Researcher: How can an antibody grip a patch where greasy strands lie between acidic and basic side chains? That is the problem posed by this cupin 2 conserved barrel domain-containing protein from Phytohabitans flavus.

The target sequence: MVKSEEQTRPVRLDGWRDASLTRIAELPVGVSVVLYEVQPGGCMRLSGQEDHEALMVLAGSGWVEADDGDRQPVGSGHRVSVRPDDSVTIGTERGLALLSIFGGWMLPE

The starting Fv, with heavy chain (HC) and light chain (LC) each numbered sequentially: VH: EVQLQESGPSLVKPSQTLSLTCSVTGDSKLFEKYNWIRKFPGNKLEYMGYITPVEFINYNPSLESRISITRDTSKNQYYLQLNSVTTEDTATYFCARSTFTFTIRYWGQGTTLTVSS VL: QAVVTQESALTTSPGETVTLTCRSSTGAITTTNFANWVQEKPDHLFTGLIGGTSNRNPGVPARFSGSLIGDKAALTITGAQTEDEAIYFCALLYNFHLVFGGGTKLTVL

Modeller: Every structure and outcome here is computed, with no experiment behind it. Each round is compared with the template, the best design so far.

Researcher: The first round pairs HC P53A with HC T101E. Pro53 rests on target Leu13, and Thr101 hydrogen-bonds to target Glu50.

Modeller: The modelled interface deteriorates sharply, leaving no reliable pose. A carboxylate near target Glu50 and Asp51 may be repelled, but losing proline's rigidity could also matter.

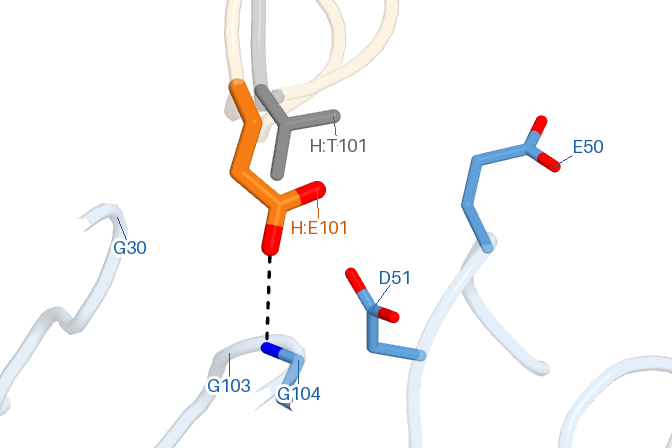
HC T101E near target Glu50 and Asp51, with the old side chain gray, the new orange and the target blue. Each close-up shows one of several predicted models, with close polar atoms joined by dashes; the text counts only contacts that most of the models share.

Researcher: What about HC F100H with HC T101S? Phe100 lies against target Gly30, Val31, Ser32, Phe102 and Gly103.

Modeller: The modelled interface improves, and both enter the template. His100 still meets target Phe102 and adds hydrogen bonds to Ser32 and the Gly30 backbone, while its own backbone bonds to Asp51. Ser101 makes little contact. A polar ring plausibly suits this partly polar spot, though neither mutation is isolated.

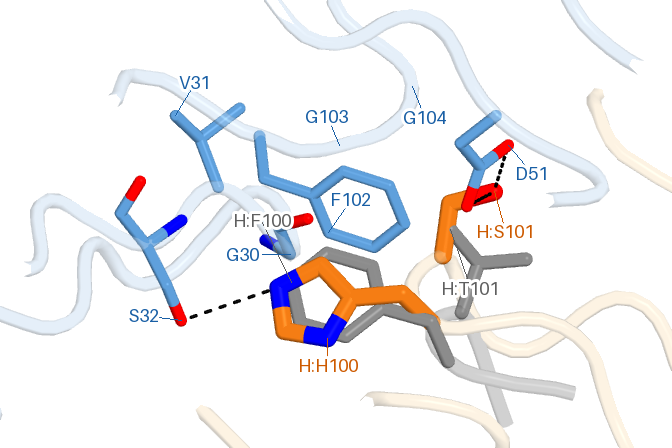
HC F100H and T101S beside target Gly30, Ser32, Asp51 and Phe102.

Researcher: And HC H100L, replacing the ring that bonds to target Ser32 and Gly30?

Modeller: A large deterioration follows, with no dependable pose. Leucine is neither flat nor able to hydrogen-bond through its side chain, and both properties probably count.

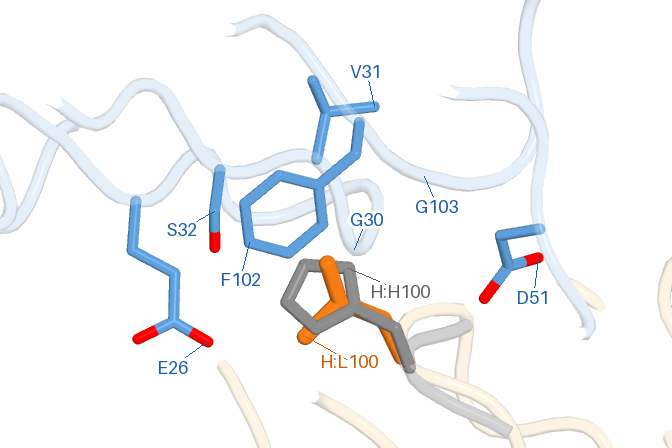
HC H100L near target Gly30, Ser32 and Phe102.

Researcher: Take HC K33R with HC F56V. Lys33 grazes target Glu26, while Phe56 covers target Arg9, Leu21, Arg23 and Val34.

Modeller: The modelled interface deteriorates. Arg33 forms a salt bridge with target Glu26, but HC Tyr50 loses its bond there, and Val56 reaches only target Arg23. The lost aromatic surface may outweigh the new charge pair.

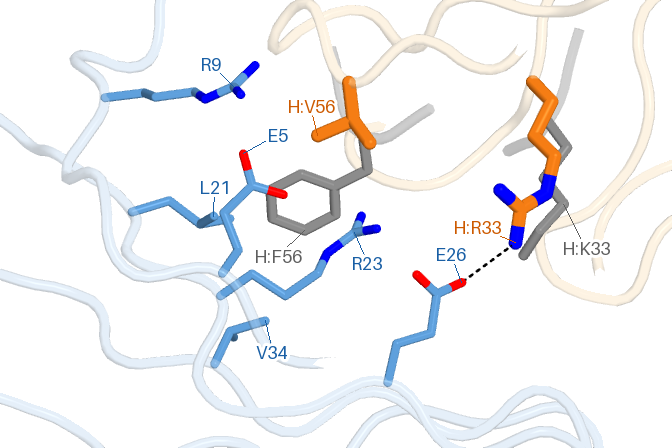
HC F56V and K33R with target Leu21, Arg23, Glu26 and Val34.

Researcher: LC Thr32 touches target Val29. What does LC T32Y do?

Modeller: The modelled interface holds steady, so threonine stays. Tyrosine meets the same valine, and its extra bulk apparently adds little.

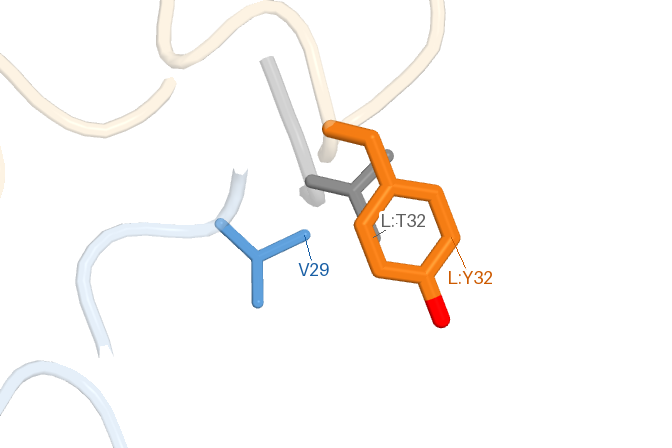
LC T32Y beside target Val29.

Researcher: How about HC F56W, at the ring covering target Arg9, Leu21, Arg23 and Val34?

Modeller: This improves the modelled interface and joins the template. Trp56 keeps target Arg23 and Val34 and reaches Ser32 and Phe102. The broader indole probably covers the strands better, even though HC His100 loses its bond to target Gly30.

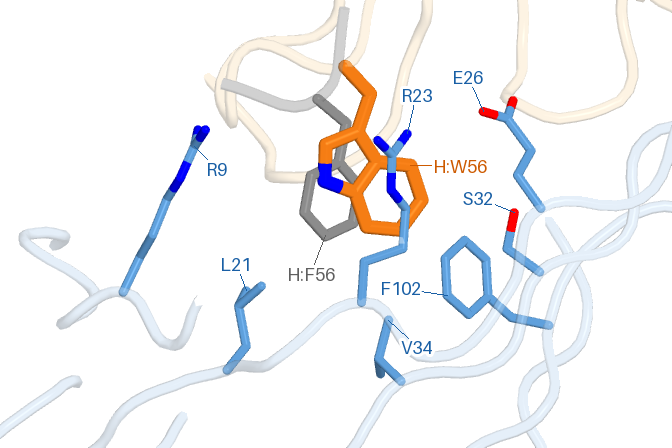
HC F56W among target Arg23, Ser32, Val34 and Phe102.

Researcher: Consider HC S101F with LC F34D. In this template, Ser101 hydrogen-bonds to target Asp51, and Phe34 contacts target Val29 and Gly104.

Modeller: The modelled interface deteriorates badly. The new HC Phe101 lies on target Pro28 and Gly30, LC Asp34 finds no stable partner, and HC Arg97 loses its salt bridge to target Glu50. Either added bulk or a charge beside valine could be responsible.

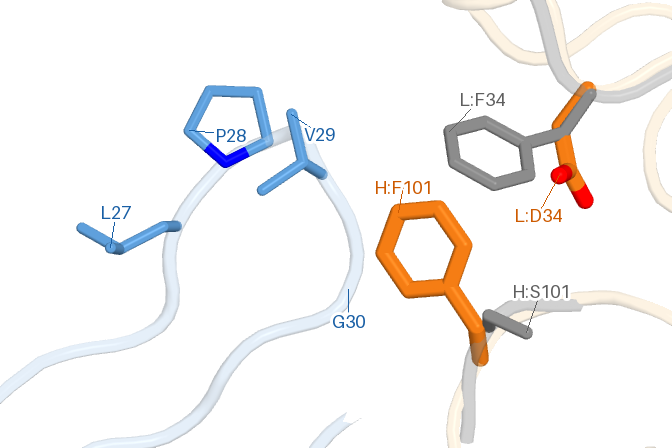
HC S101F and LC F34D near target Pro28, Val29 and Gly30, with the old binder laid onto the new pose.

Researcher: And HC K29G with LC F34L? Lys29 leans on target Gly48 and Gln49, and Phe34 on target Val29 and Gly104.

Modeller: Together they improve the modelled interface, and both carry forward. Gly29 makes a backbone-to-backbone hydrogen bond with target Gly48, while Leu34 keeps target Val29. Glycine may let the loops approach closely, but the credit cannot be divided.

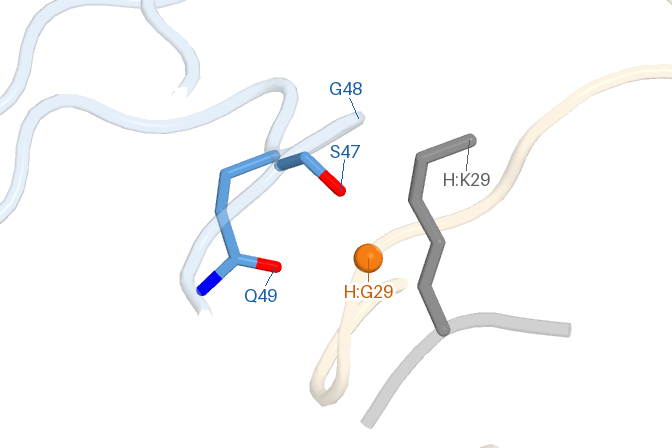
HC K29G beside target Ser47, Gly48 and Gln49.

Researcher: What of HC R105L with LC F96V? Arg105 forms a salt bridge with target Glu50, and Phe96 spans target Glu26, Leu27 and Pro28.

Modeller: The modelled interface deteriorates. Leu105 only brushes target Glu50, and Val96 hardly reaches target Glu26. A charge pair and a broad contact disappear together, and either loss could explain it.

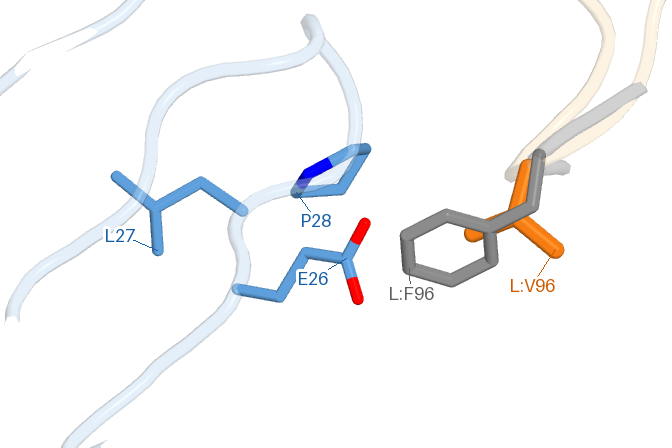
LC F96V near target Glu26, Leu27 and Pro28.

Researcher: HC Trp56 sits against target Arg23, Ser32, Val34 and Phe102. What happens with HC W56K?

Modeller: The deterioration is severe. Lys56 keeps only target Arg23 and brings positive charge close to it and to target Lys3. Repulsion probably compounds the lost hydrophobic cover.

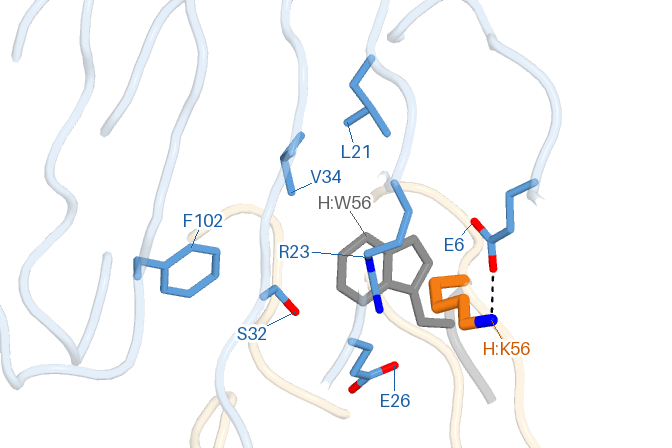
HC W56K among target Arg23, Ser32, Val34 and Phe102.

Researcher: And LC H97N, where histidine has no lasting contact with the target?

Modeller: The modelled interface improves, so Asn97 enters the template, although it has no lasting contact either. The HC Ile57 backbone and HC Asn58 now hydrogen-bond to target Lys3, and LC Phe96 reaches target Met1. The effect seems indirect, and the contacts do not reveal its cause.

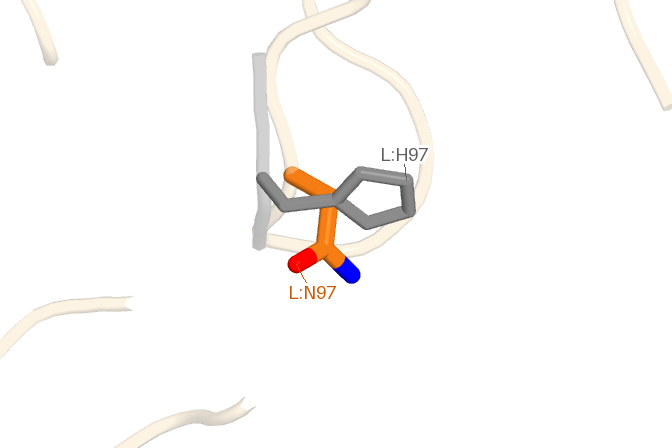
LC H97N, with no target residue close enough to be drawn.

Researcher: Take HC E55R with LC F96M. Glu55 skims target Arg9, while Phe96 touches target Met1, Lys3, Glu26, Leu27 and Pro28.

Modeller: This pair makes the modelled interface deteriorate. Arg55 puts like charge beside target Arg9, Met96 retains only target Glu26 and Pro28, and the bonds to target Lys3 vanish. Repulsion and thinner packing are both plausible causes.

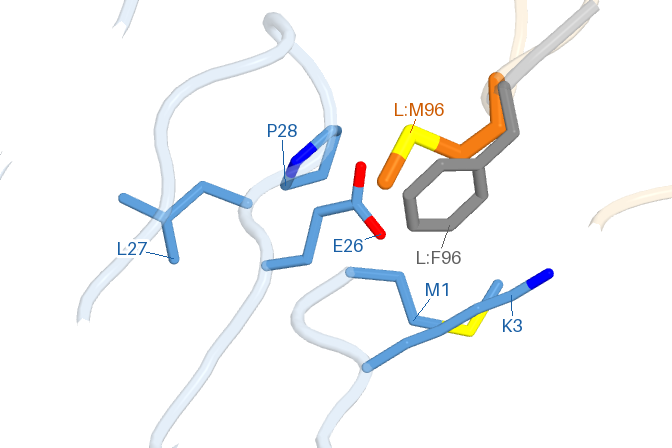
LC F96M with target Met1, Lys3, Glu26, Leu27 and Pro28.

Researcher: What about HC E32N? Glu32 lies along target Gln49 and Glu50 and bonds to the Glu50 backbone, close to the negative charges of Glu50 and Asp51.

Modeller: The modelled interface deteriorates, despite the removal of like charge. Asn32 bonds to the target Gly48 backbone instead, and the bonds to target Lys3 are lost. Glutamate's reach and backbone bond may be worth more than its repulsion costs.

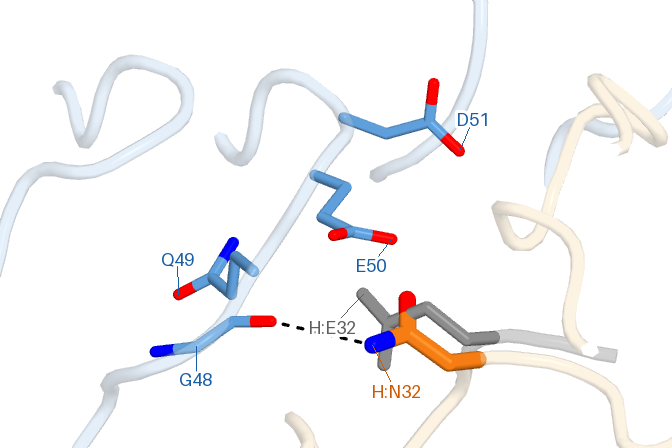
HC E32N beside target Gly48, Gln49, Glu50 and Asp51.

Researcher: And HC E32T with HC W56Y? Glu32 holds that same loop, while Trp56 now covers target Arg23, Glu26, Ser32, Val34 and Phe102.

Modeller: The modelled interface deteriorates steeply. Thr32 scarcely meets the loop. Tyr56 bonds to the target Arg23 backbone and shifts toward Glu5, Arg9 and Leu21, leaving Val34 and Phe102. Both positions seem to lose their footing.

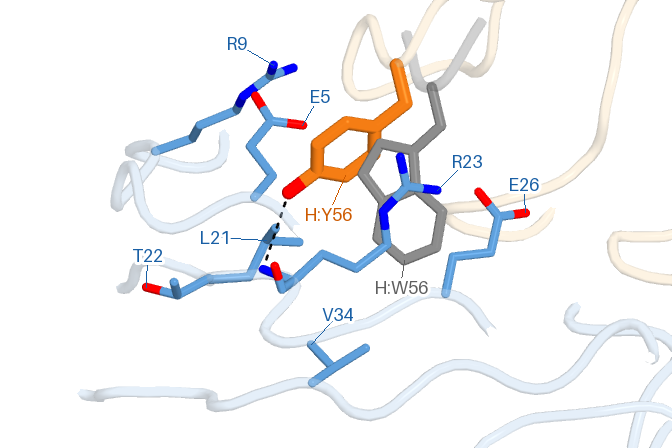
HC W56Y near target Glu5, Arg9, Leu21 and Arg23.

Researcher: Consider HC W56F with LC F96N, replacing the indole on the target's strands and the ring spanning target Met1, Lys3 and Glu26 to Pro28.

Modeller: The result is a large deterioration. Phe56 settles on target Arg9, Leu21 and Arg23, Asn96 just grazes target Glu26, and the bonds to target Lys3 disappear. Shrinking both side chains probably gives up too much packing.

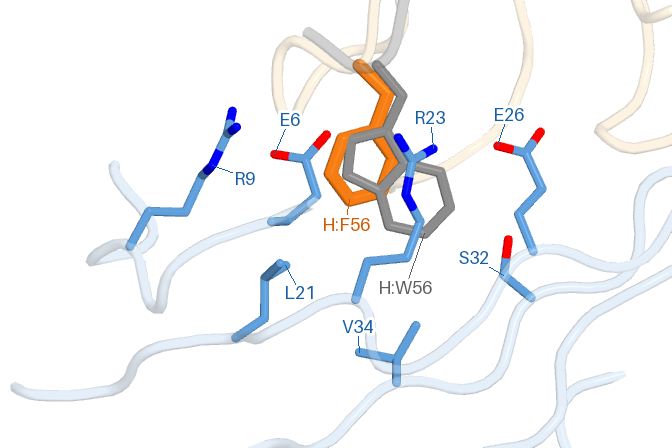
HC W56F near target Arg9, Leu21 and Arg23.

Researcher: LC Leu93 rests on target Val29. How does LC L93A fare?

Modeller: The modelled interface is essentially unchanged, and the template keeps leucine. Ala93 loses the contact, but LC Leu34 takes up target Val29, which may compensate.

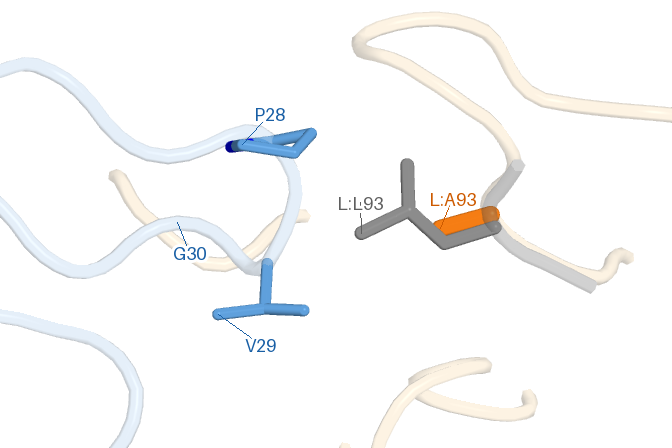
LC L93A near target Pro28, Val29 and Gly30.

Researcher: What about HC E32A with LC F96L? Glu32 meets target Gln49 and Glu50, and Phe96 meets target Met1, Lys3 and Glu26 to Pro28.

Modeller: Here the modelled interface deteriorates. Ala32 has no stable contact. Leu96 keeps target Glu26 and Pro28 and gains a backbone bond with Pro28, but no longer reaches Met1 or Lys3. The new bond apparently cannot repay the losses.

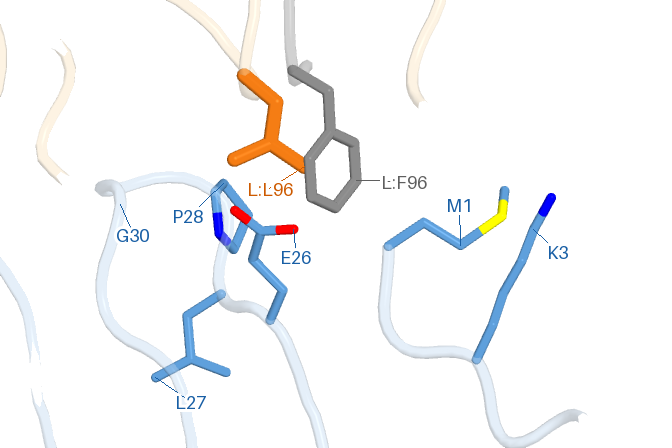
LC F96L with target Met1, Lys3, Glu26 and Pro28.

Researcher: And HC W56F with HC H100Q? Both Trp56 and His100 touch target Ser32 and Phe102, and His100 hydrogen-bonds to Ser32 and, through its backbone, Asp51.

Modeller: The modelled interface deteriorates heavily. Phe56 lies on target Leu21, Arg23 and Val34, while Gln100 touches target Asp51 and Phe102 without those hydrogen bonds. Neither holds target Ser32, suggesting that polarity alone cannot replace histidine, though the smaller ring at 56 probably contributes too.

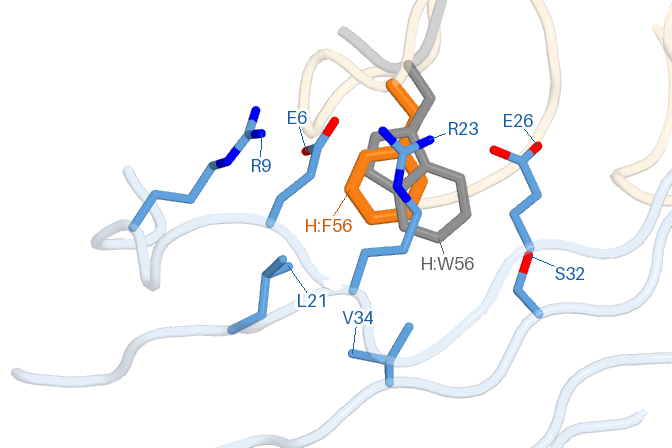
HC W56F near target Leu21, Arg23, Ser32 and Val34.

Researcher: Which design comes out best overall?

Modeller: The template carrying HC K29G, F56W, F100H and T101S with LC F34L and H97N. Its modelled interface is confidently predicted and greatly improved over the start.

Its sequence: VH: EVQLQESGPSLVKPSQTLSLTCSVTGDSGLFEKYNWIRKFPGNKLEYMGYITPVEWINYNPSLESRISITRDTSKNQYYLQLNSVTTEDTATYFCARSTHSFTIRYWGQGTTLTVSS VL: QAVVTQESALTTSPGETVTLTCRSSTGAITTTNLANWVQEKPDHLFTGLIGGTSNRNPGVPARFSGSLIGDKAALTITGAQTEDEAIYFCALLYNFNLVFGGGTKLTVL

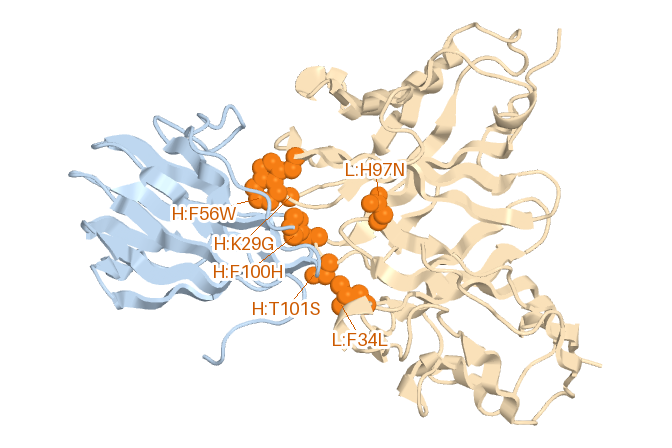
The whole final complex, with the target pale blue, the binder pale orange and side chains that differ from the start as orange spheres.

Researcher: So what does this target want from a binder?

Modeller: The predictions favor rings over the strands: tryptophan at HC 56, across target Arg23, Val34 and Phe102, and histidine at HC 100, which both packs and hydrogen-bonds to target Ser32. HC Phe31, never varied, covers the neighboring hydrophobic surface. Phenylalanine seems preferred at LC 96, beside target Glu26 to Pro28, although its replacements always came with another mutation.

Along the target loop from Gly48 to Asp51, the best model uses backbone hydrogen bonds, with glycine at HC 29 and glutamate at HC 32, while HC Arg97 and Arg105 pair with target Glu50. It also has a small serine at HC 101, hydrophobic leucine at LC 34 and asparagine at LC 97, which appears to help indirectly. LC 32 and 93 tolerate the substitutions tried.

The predictions argue against smaller side chains at HC 56, replacing HC His100 with leucine, and shortening HC Glu32. On less direct evidence, they also disfavor positive charge near target Lys3, Arg9 and Arg23, and acidic or bulky residues at HC 101.